The target is a bacterial dihydrofolate reductase.

Target sequence: MKIVIIVAVAQNGVIGRTNGEMPWHVKEDFQHFKQTTLGHPIIMGRKTFESLGKPLKGRKNIIVTRNENYKVEYDDVKIFLSLDEAIEYCRSKGEGKIFITGGGEIYRQAISLANEMIISYMKFDADGEVKFPEFSESDWKVISKEAREQFEIVTYERKN

Starting minibinder sequence: SEEIERLRRQYIIDARNMIRRLERLLANPEEYGVSDDRREFYEAAAETLREILRILESGEDYSDEEYEKLFDAIDDINIYLFFPR

Predicted starting complex, target first:
């Protein structure tokens, strides 16, 4: 099973704000995200899901939270107490590829687990308190770069 | 179709919730850090959602494909506005 981080990162490392507000709006990047994740499970933290407010159509939505009593009014959303449990659920269902879609704490945990990262590097700085975790470039091989008007998509594969 | 009718009811709820959220943000811009530029953007998004909501609530005889385009528009607005990925 392939575990893929997908993220958009500003030049200064910002990925979001603690209040859940988007620090930018880039139409081509959200279209890239939609097309890339469609048909595959997406795993996110509770705060990221609450910012989204509803599940994304066409893919299995999985929420990670430490709150045992957390519930949502969507029958097809799955909730797990840890990232590891969410990943093992997907593996047990025979999923070929899954996406880790944030937020900052979930990305921090996922860096050590992921096989690939698809990073949209925005061509601007952003104001925000949440940053993408640092990772060692010696552990990761760039397998493609795709230029866009406001960002560049870089795909990394874990060396090993 | 019966599936489209189920989705129409769900998307009415979704659009109402999104509009309420935008109205809260617009009513409390300092609390949520909403700049003047972002305020105009949120107002335009809310107006678009109200227009779609009126169509969905009317029950007009649209094709399944026409309804799915409205559902996709709501989903696109939601992701574009609120998904911090």
């Amino acid at each position: 099973m392939k575990i893929v981080i997908i993220v958009a990162v500003a030049q200064n490392g910002v990925i979001g704000r603690t209040n859940g507000e988007m620090p930018w709006h880039v139409k081509e990047d959200f279209q890239h995200f939609k097309q890339t994740t469609l048909g595959h499970p997406i795993i996110m933290g509770r705060k990221t899901f609450e910012s989204l407010g509803k599940p994304l159509k066409g893919r299995k939505n999985i929420i990670v939270t430490r709150n045992e009593n957390y519930k949502v009014e969507y029958d097809d959303v799955k909730i797990f107490l840890s990232l590891d449990e969410a990943i093992e659920y997907c593996r047990s269902k025979g999923e070929g590829k899954i996406f880790i879609t944030g937020g900052g704490e979930i990305y921090r945990q996922a860096i050590s687990l992921a096989n690939e990262m698809i990073i949209s590097y925005m061509k601007f700085d952003a104001d925000g308190e949440v940053k993408f975790p640092e990772f060692s470039e010696s552990d990761w091989k760039v397998i493609s770069k795709e230029a866009r008007e406001q960002f560049e998509i870089v795909t990394y594969e874990r060396k090993n | 179709s019966e599936e489209i009718e189920r989705l129409r009811r769900q998307y009415i709820i979704d659009a109402r919730n999104m509009i309420r959220r935008l109205e809260r943000l617009l009513a409390n811009p300092e609390e949520y850090g909403v700049s003047d530029d972002r305020r105009e953007f949120y107002e335009a998004a809310a107006e678009t959602l109200r227009e779609i909501l009126r169509i969905l609530e009317s029950g007009e005889d649209y094709s399944d494909e026409e309804y799915e385009k409205l559902f996709d528009a709501i989903d696109d607005i939601n992701i574009y506005l609120f998904f911090p990925r």

All structures and effects described here come from computational prediction of the interface, not from measurement.

## Design 1: Y11R/P84W

The pair Y11R/P84W is predicted to be harmful relative to the starting design. Binder Tyr11, in helix 1, only grazes target Lys54 and Lys57, while Pro84, in the binder's C-terminal loop, rests against target Thr48 and Ser51. The variant cannot be placed reliably, so its contacts are unknown. Trading a compact, rigid proline for tryptophan may disturb the loop, but an arginine near two lysines could also be responsible.

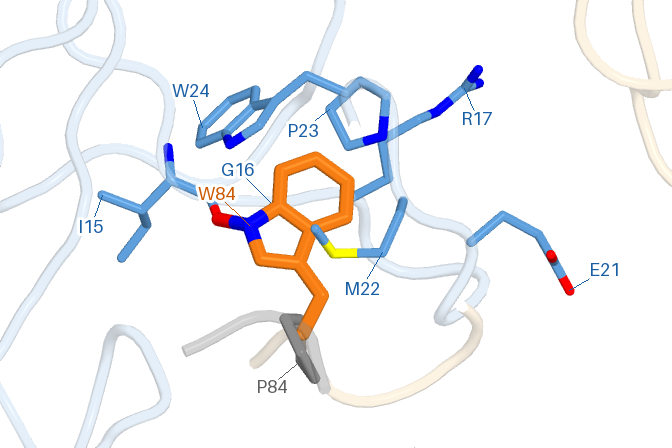
P84W near target Arg17, Glu21, Met22 and Trp24, with the old side chain in gray, the new one in orange and target residues in blue. Here and below, any dashes link polar atoms that lie close in one sampled model; the description keeps to bonds found in a majority of the models.

## Design 2: L81K

With L81K, in binder helix 3, the modelled interaction gets much weaker. The leucine makes only marginal contact with target Met22 and His25, and the lysine variant has no dependable placement. Those contacts do not explain so large an effect, although a charge may be poorly tolerated this close to the target surface.

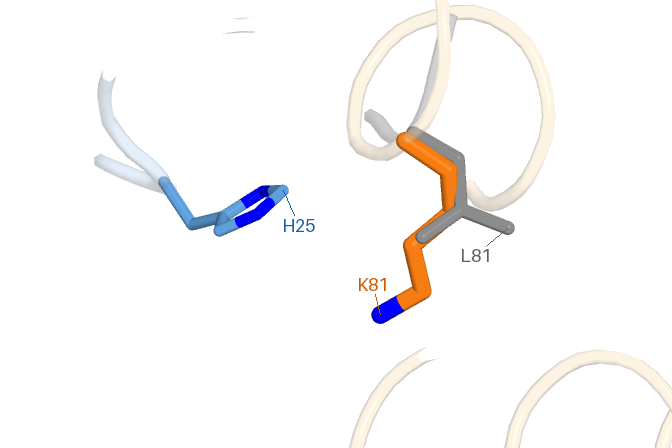
L81K beside target His25.

## Design 3: R21N/F71Q

The calculation strongly disfavors R21N/F71Q. Binder Arg21 reaches from helix 1 to hydrogen-bond with the backbone of target Ser51, and binder Phe71, in helix 3, just brushes target Lys57. The new arrangement is uncertain. Asparagine may be too short to reach that backbone, though losing the aromatic ring could also matter.

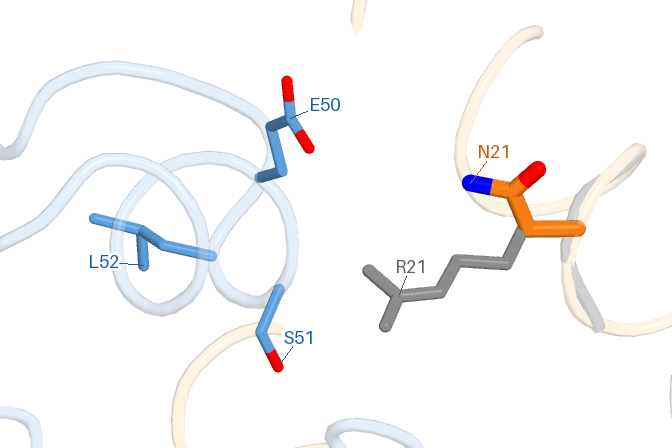
R21N near target Glu50, Ser51 and Leu52, with the variant overlaid on the earlier design's pose.

## Design 4: D76L/N78D

D76L/N78D, in binder helix 3, is predicted to be very harmful. Binder Asp76 lies against target Phe30 and forms a salt bridge with target Lys34. Binder Asn78 hydrogen-bonds to the backbone of target Leu52 and touches target Lys54. No reliable complex emerges, but chemistry suggests two possible costs: leucine cannot form the salt bridge, and aspartate lacks the hydrogen-bond donor of asparagine's side chain.

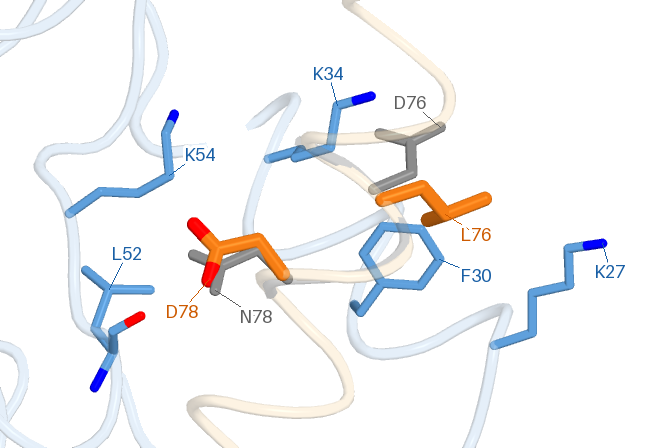
D76L/N78D superimposed on the earlier design's pose, with target Phe30, Lys34, Leu52 and Lys54.

## Design 5: F82V

The modelled interaction gets weaker with F82V, and the starting design remains the running best. Binder Phe82, at the end of helix 3, hydrogen-bonds to target Ser51 through its own backbone. Valine could in principle do the same, and the variant's position is unresolved, so the contacts offer no explanation. One possibility is that a beta-branched residue suits this helix end less well.

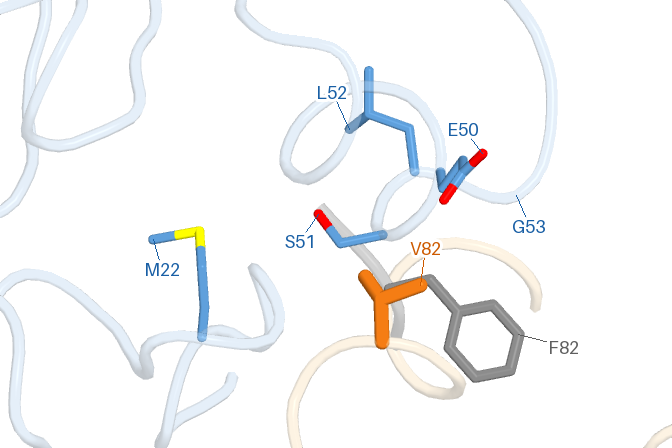
F82V with target Met22, Ser51 and Leu52.

## Design 6: Y80L

Y80L, in binder helix 3, is predicted to be helpful and becomes the running best. The tyrosine lies across target His25, Val26, Lys27 and Phe30. Leucine keeps contact with His25 and Phe30, along with the hydrogen bond from its own backbone to His25, but gives up a bond to that residue's backbone. Binder Tyr42 also settles against target His25. The benefit may come from this local readjustment, since the leucine itself touches less of the target.

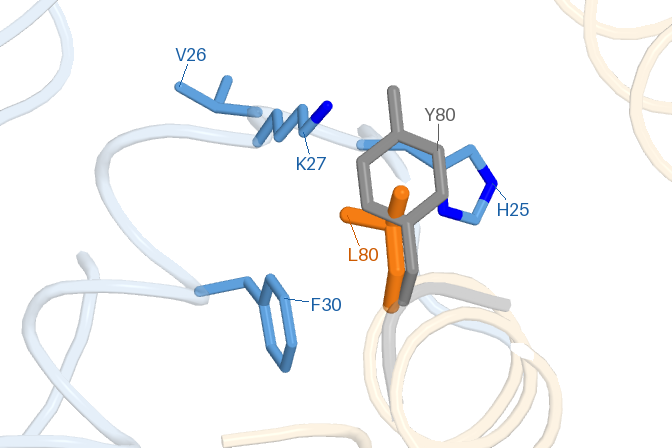
Y80L alongside target His25, Val26, Lys27 and Phe30.

## Design 7: I79W/L81H

Adding I79W/L81H makes the modelled interaction far weaker. In binder helix 3, Ile79 sits against target Phe30 and Leu56, and binder Leu81 lightly touches target Met22 and His25. The variant has no trustworthy docking arrangement. Tryptophan may overfill the hydrophobic space at position 79, while histidine, like lysine earlier, makes position 81 more polar. Either could account for the loss.

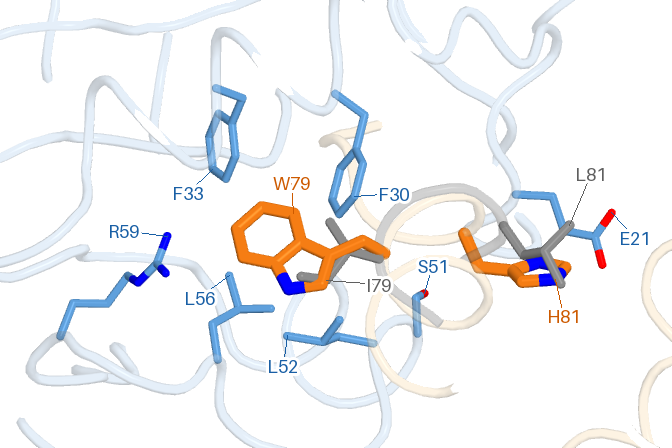
I79W/L81H among target Glu21, Phe30, Phe33, Leu52 and Leu56.

## Design 8: D14P/R85E

D14P/R85E is heavily disfavored by the calculation. Binder Asp14, in helix 1, forms a salt bridge with target Lys54, and the binder's terminal Arg85 forms one with target Asp29 while leaning on target Phe33. The new contacts cannot be assigned. Both substitutions are plausible culprits: proline removes a charge and tends to break helices, and glutamate could repel the aspartate that arginine attracted.

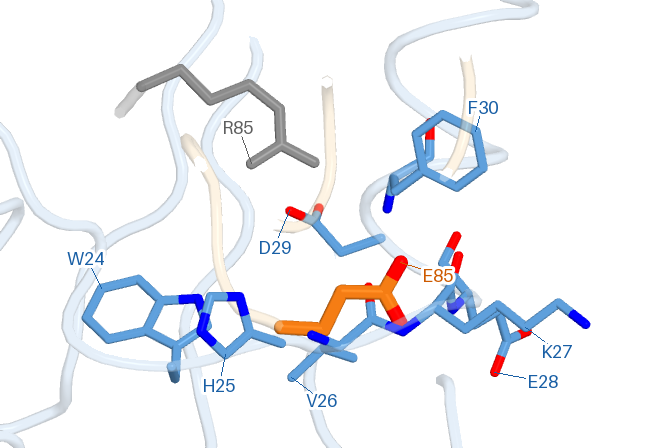
R85E near target Lys27, Glu28, Asp29 and Phe30, with the variant mapped onto the earlier design's pose.

## Design 9: R38Q

The modelled interaction gets stronger with R38Q, which joins Y80L in the running best. Binder Arg38, in helix 2, hydrogen-bonds to the backbone of target Met22 and touches target His25, but it also sits close to the positive charge of target Arg17. Glutamine keeps the Met22 bond and hydrogen-bonds to His25, and binder Leu81 now rests on that histidine too. A neutral amide probably relieves the repulsion while preserving the useful polar contact.

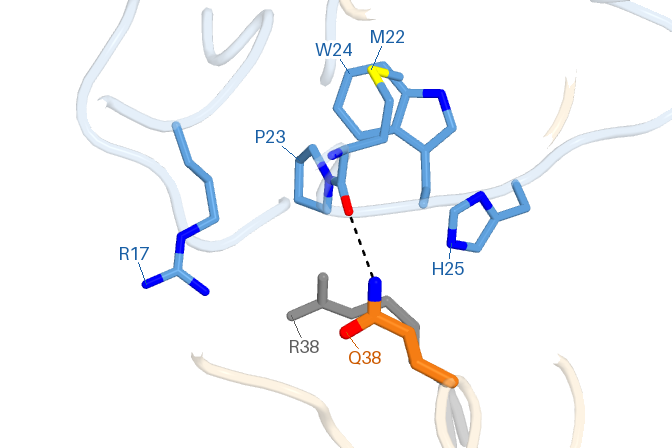
R38Q with target Arg17, Met22 and His25.

## Design 10: I79V/F83S

I79V/F83S is predicted to be harmful. In helix 3, binder Val79 retains the contacts with target Phe30 and Leu56 and adds Phe33. The bigger change is in the terminal loop, where binder Phe83 nestles among target Phe33, Thr48, Leu52 and Leu56, whereas serine merely skims target Met22. Other contacts shift, and binder Arg21 loses its bond to target Ser51. Vacating the pocket is the likelier cost, although the two substitutions are not tested separately.

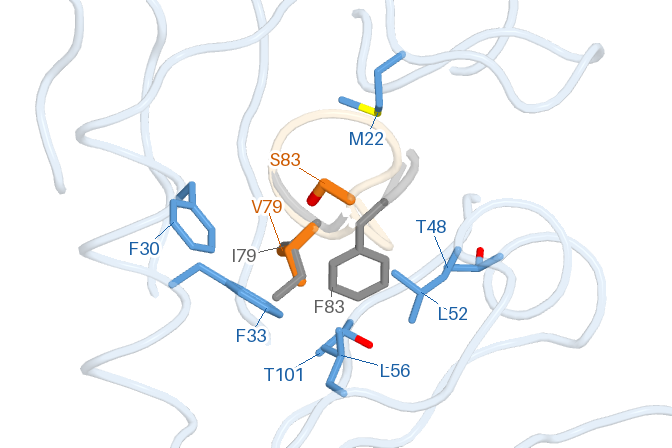
I79V/F83S amid target Phe30, Phe33, Thr48, Leu52 and Leu56.

## Design 11: Y32E/F83I

With Y32E/F83I, the modelled interaction becomes much weaker. Binder Tyr32, in the loop after helix 1, uses its backbone to hydrogen-bond with target Asn19, while binder Phe83 occupies the pocket beside target Phe33 and Leu52. The prediction gives no clear placement for the variant. Isoleucine may fit that pocket poorly despite being hydrophobic, or glutamate may unsettle the other loop.

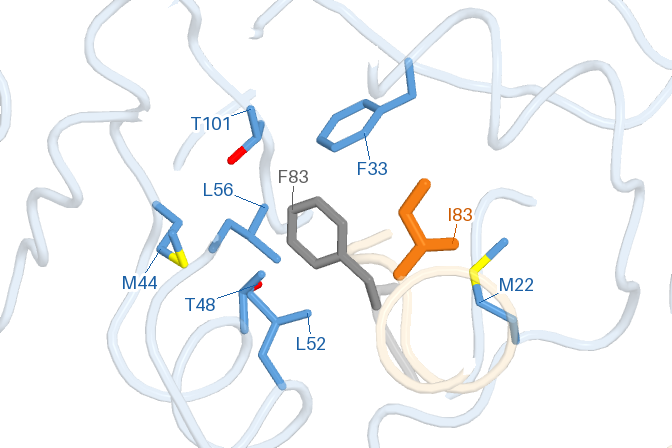
F83I with target Phe33, Thr48, Leu52 and Leu56.

## Design 12: D76Q

On its own, D76Q is predicted to be very harmful. The aspartate in binder helix 3 pairs with target Lys34 and contacts target Phe30, but glutamine keeps only a glancing contact with the lysine. Binder Leu80 also comes away from target Phe30. The negative charge appears to help seat this part of the helix, a reading consistent with the earlier design containing D76L.

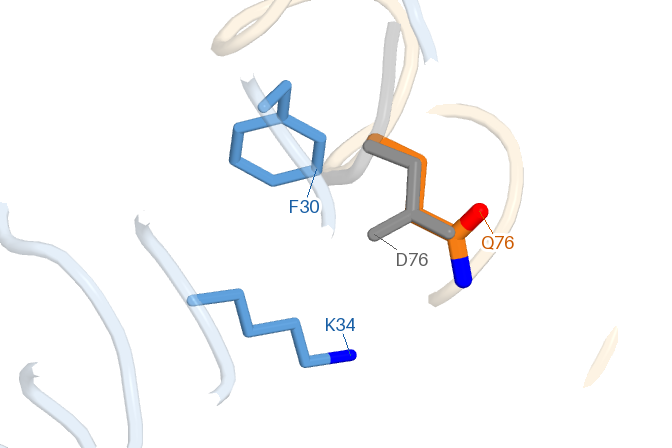
D76Q next to target Phe30 and Lys34.

## Design 13: G33W/D75E

The calculation strongly disfavors G33W/D75E. In the loop after helix 1, binder Trp33 keeps glycine's backbone hydrogen bond to target Arg17 and also lies against that residue. In helix 3, binder Asp75 bridges to target Lys54 and Lys57, whereas glutamate pairs only with Lys54. Binder Gln38 also loses its bond to target His25. These polar losses may outweigh the added contact, though neither substitution can be blamed alone. Keeping a charge does not guarantee keeping its partners.

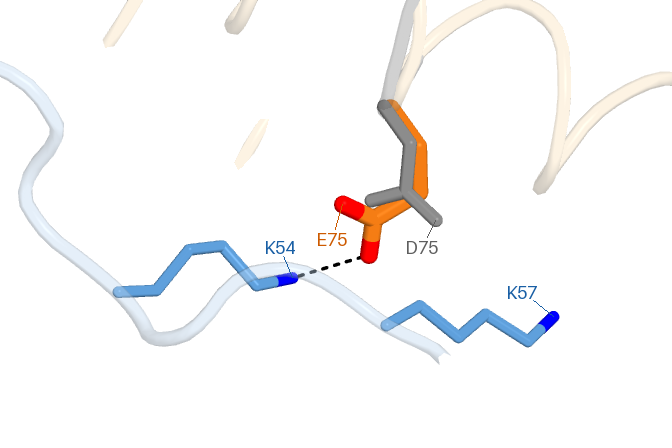
D75E with target Lys54 and Lys57.

## Design 14: L80I

L80I is predicted to be harmless but brings no clear gain, so the running best keeps leucine. Isoleucine in binder helix 3 preserves the backbone hydrogen bond to target His25 and the contact with target Phe30. Neither it nor binder Leu81 now rests against the histidine, suggesting that those particular contacts are dispensable here.

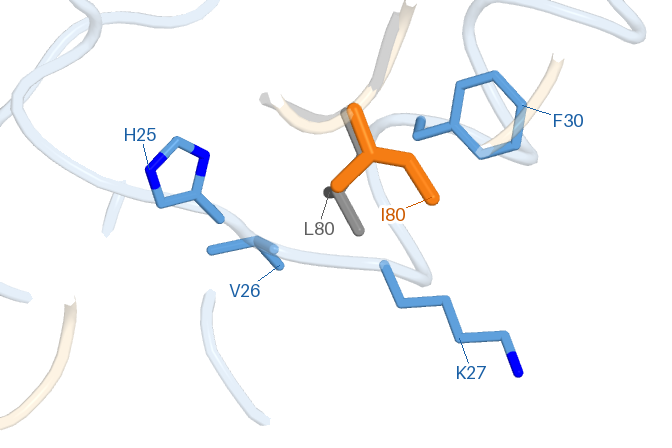
L80I beside target His25, Val26, Lys27 and Phe30.

## Design 15: L80Y/F83R

L80Y/F83R is favored by the calculation, and both substitutions enter the running best. Restored binder Tyr80 again spans target His25, Val26, Lys27 and Phe30. In the terminal loop, binder Arg83 gives up phenylalanine's contacts with target Thr48, Leu52 and Leu56, keeps Phe33, adds Met22 and forms a salt bridge with Asp29.

The wider interface shifts too: binder Gln10 and Asp14 engage target Tyr74, while some polar links to target Ser51, Lys54 and Lys57 disappear. Since leucine was earlier preferred at position 80, arginine reaching an acid in this pocket is a tempting explanation, but no design isolates it.

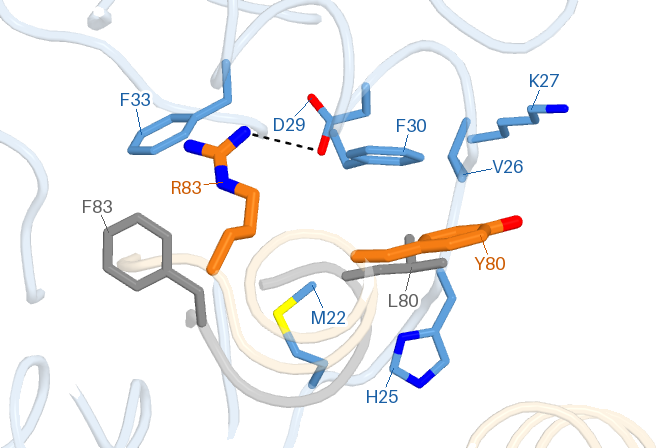
L80Y/F83R with target Met22, His25, Asp29, Phe30 and Phe33.

## Design 16: R21Q

R21Q, in binder helix 1, leaves the modelled interaction much weaker. In this comparison, binder Arg21 forms a salt bridge with target Glu21 and is again modelled bonding to the backbone of target Ser51. Glutamine hardly reaches either. The terminal loop gains some contacts, but binder Gln10 and Asp14 lose target Tyr74. Arginine's length and charge probably both matter, which also fits the design containing R21N.

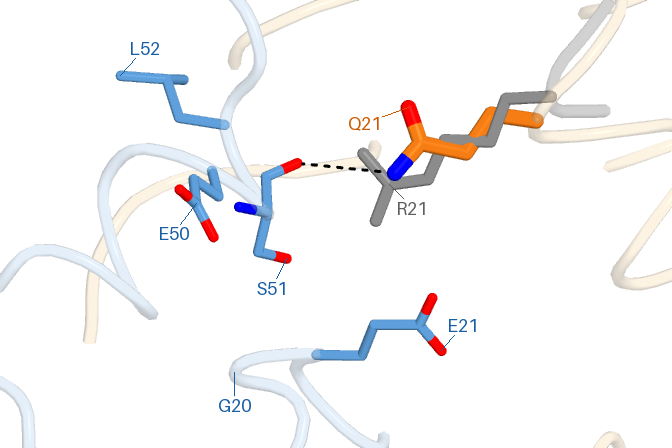
Binder substitution R21Q near target Glu21, Glu50 and Ser51.

## Design 17: Y11W/F41Y

Y11W/F41Y is predicted to be highly harmful. Binder Trp11, in helix 1, presses against target Lys54 and Lys57, which tyrosine only grazed. In helix 2, binder Phe41 contacts target His25, but its replacement finds no stable partner. Among other shifts, binder Glu68 gains a salt bridge to target Lys57 and binder Asp75 loses one to target Lys54. The cost could lie in rearranging the lysines, in adding a hydroxyl at position 41, or in both.

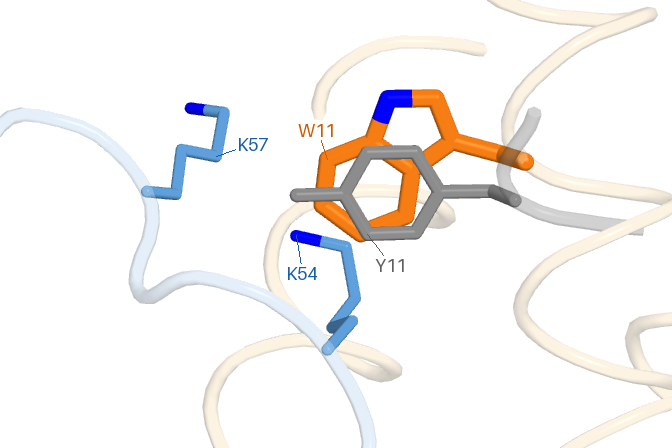
Y11W with target Lys54 and Lys57.

## Design 18: F41L/R85Q

The modelled interaction gets stronger with F41L/R85Q, and both are kept. Binder Leu41 preserves the helix 2 contact with target His25. Before the change, binder Arg85 lies against target Met22 and Trp24 and hydrogen-bonds to target Ile15, Thr48, Thr101 and Gly103. Glutamine retains the Met22, Ile15 and Thr101 interactions, adds a bond to the backbone of target Ala8, and fits against Ala8 and Tyr107. A smaller, neutral amide may suit this backbone-lined site better, though Leu41 could share the credit.

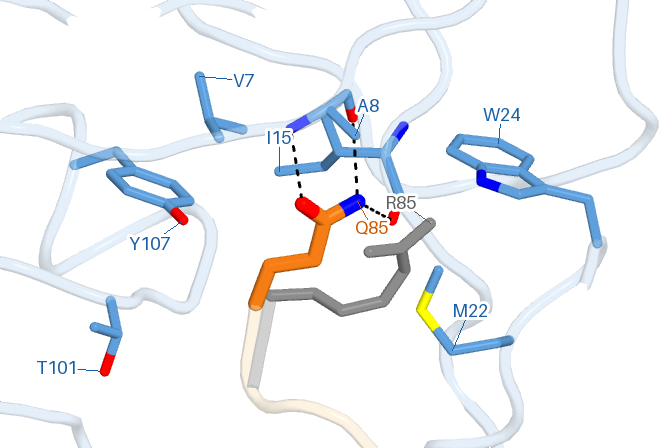
R85Q among target Ala8, Ile15, Met22, Thr101 and Tyr107.

## What the predictions favor

Design 18 is the best overall, with a predicted interaction far stronger than that of the start and a confidently modelled interface. It carries R38Q/F41L/F83R/R85Q, with position 80 back at tyrosine.

Final sequence: SEEIERLRRQYIIDARNMIRRLERLLANPEEYGVSDDQRELYEAAAETLREILRILESGEDYSDEEYEKLFDAIDDINIYLFRPQ

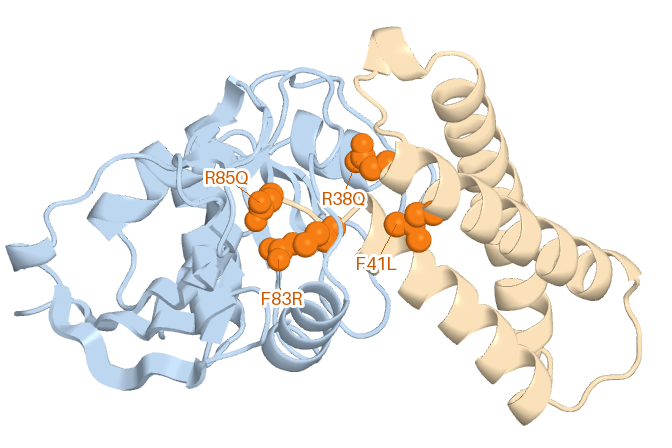
The whole final complex, with the target in pale blue, the binder in pale orange and the side chains that differ from the start as orange spheres.

The predictions favor a binder whose helix 3 combines hydrophobic contact with well-placed acids. Binder Ile79 and Tyr80 cover the area around target Phe30, and leucine or isoleucine also serves at position 80. Binder Asp72, Asp75 and Asp76 meet the target's lysines, with the clearest evidence for Asp76 pairing with target Lys34. Binder position 81 appears best left nonpolar.

In the terminal loop, the favored combination is binder Arg83 reaching target Asp29, a compact Pro84, and Gln85 bonding to the target backbone, although these preferences rest on paired substitutions. Elsewhere, the calculation favors a long, positive side chain at binder position 21, facing target Glu21 and Ser51, and a neutral hydrogen-bonding one at position 38, near target Arg17. A nonpolar residue at binder position 41 maintains contact with target His25.

The predictions argue against neutralizing binder Arg21 or Asp76, and against a positive charge at binder position 38 or 81. Every design that introduces tryptophan is also disfavored, though each carries a second substitution. Against this target, matching local charge and side-chain reach appears to count for more than adding bulk.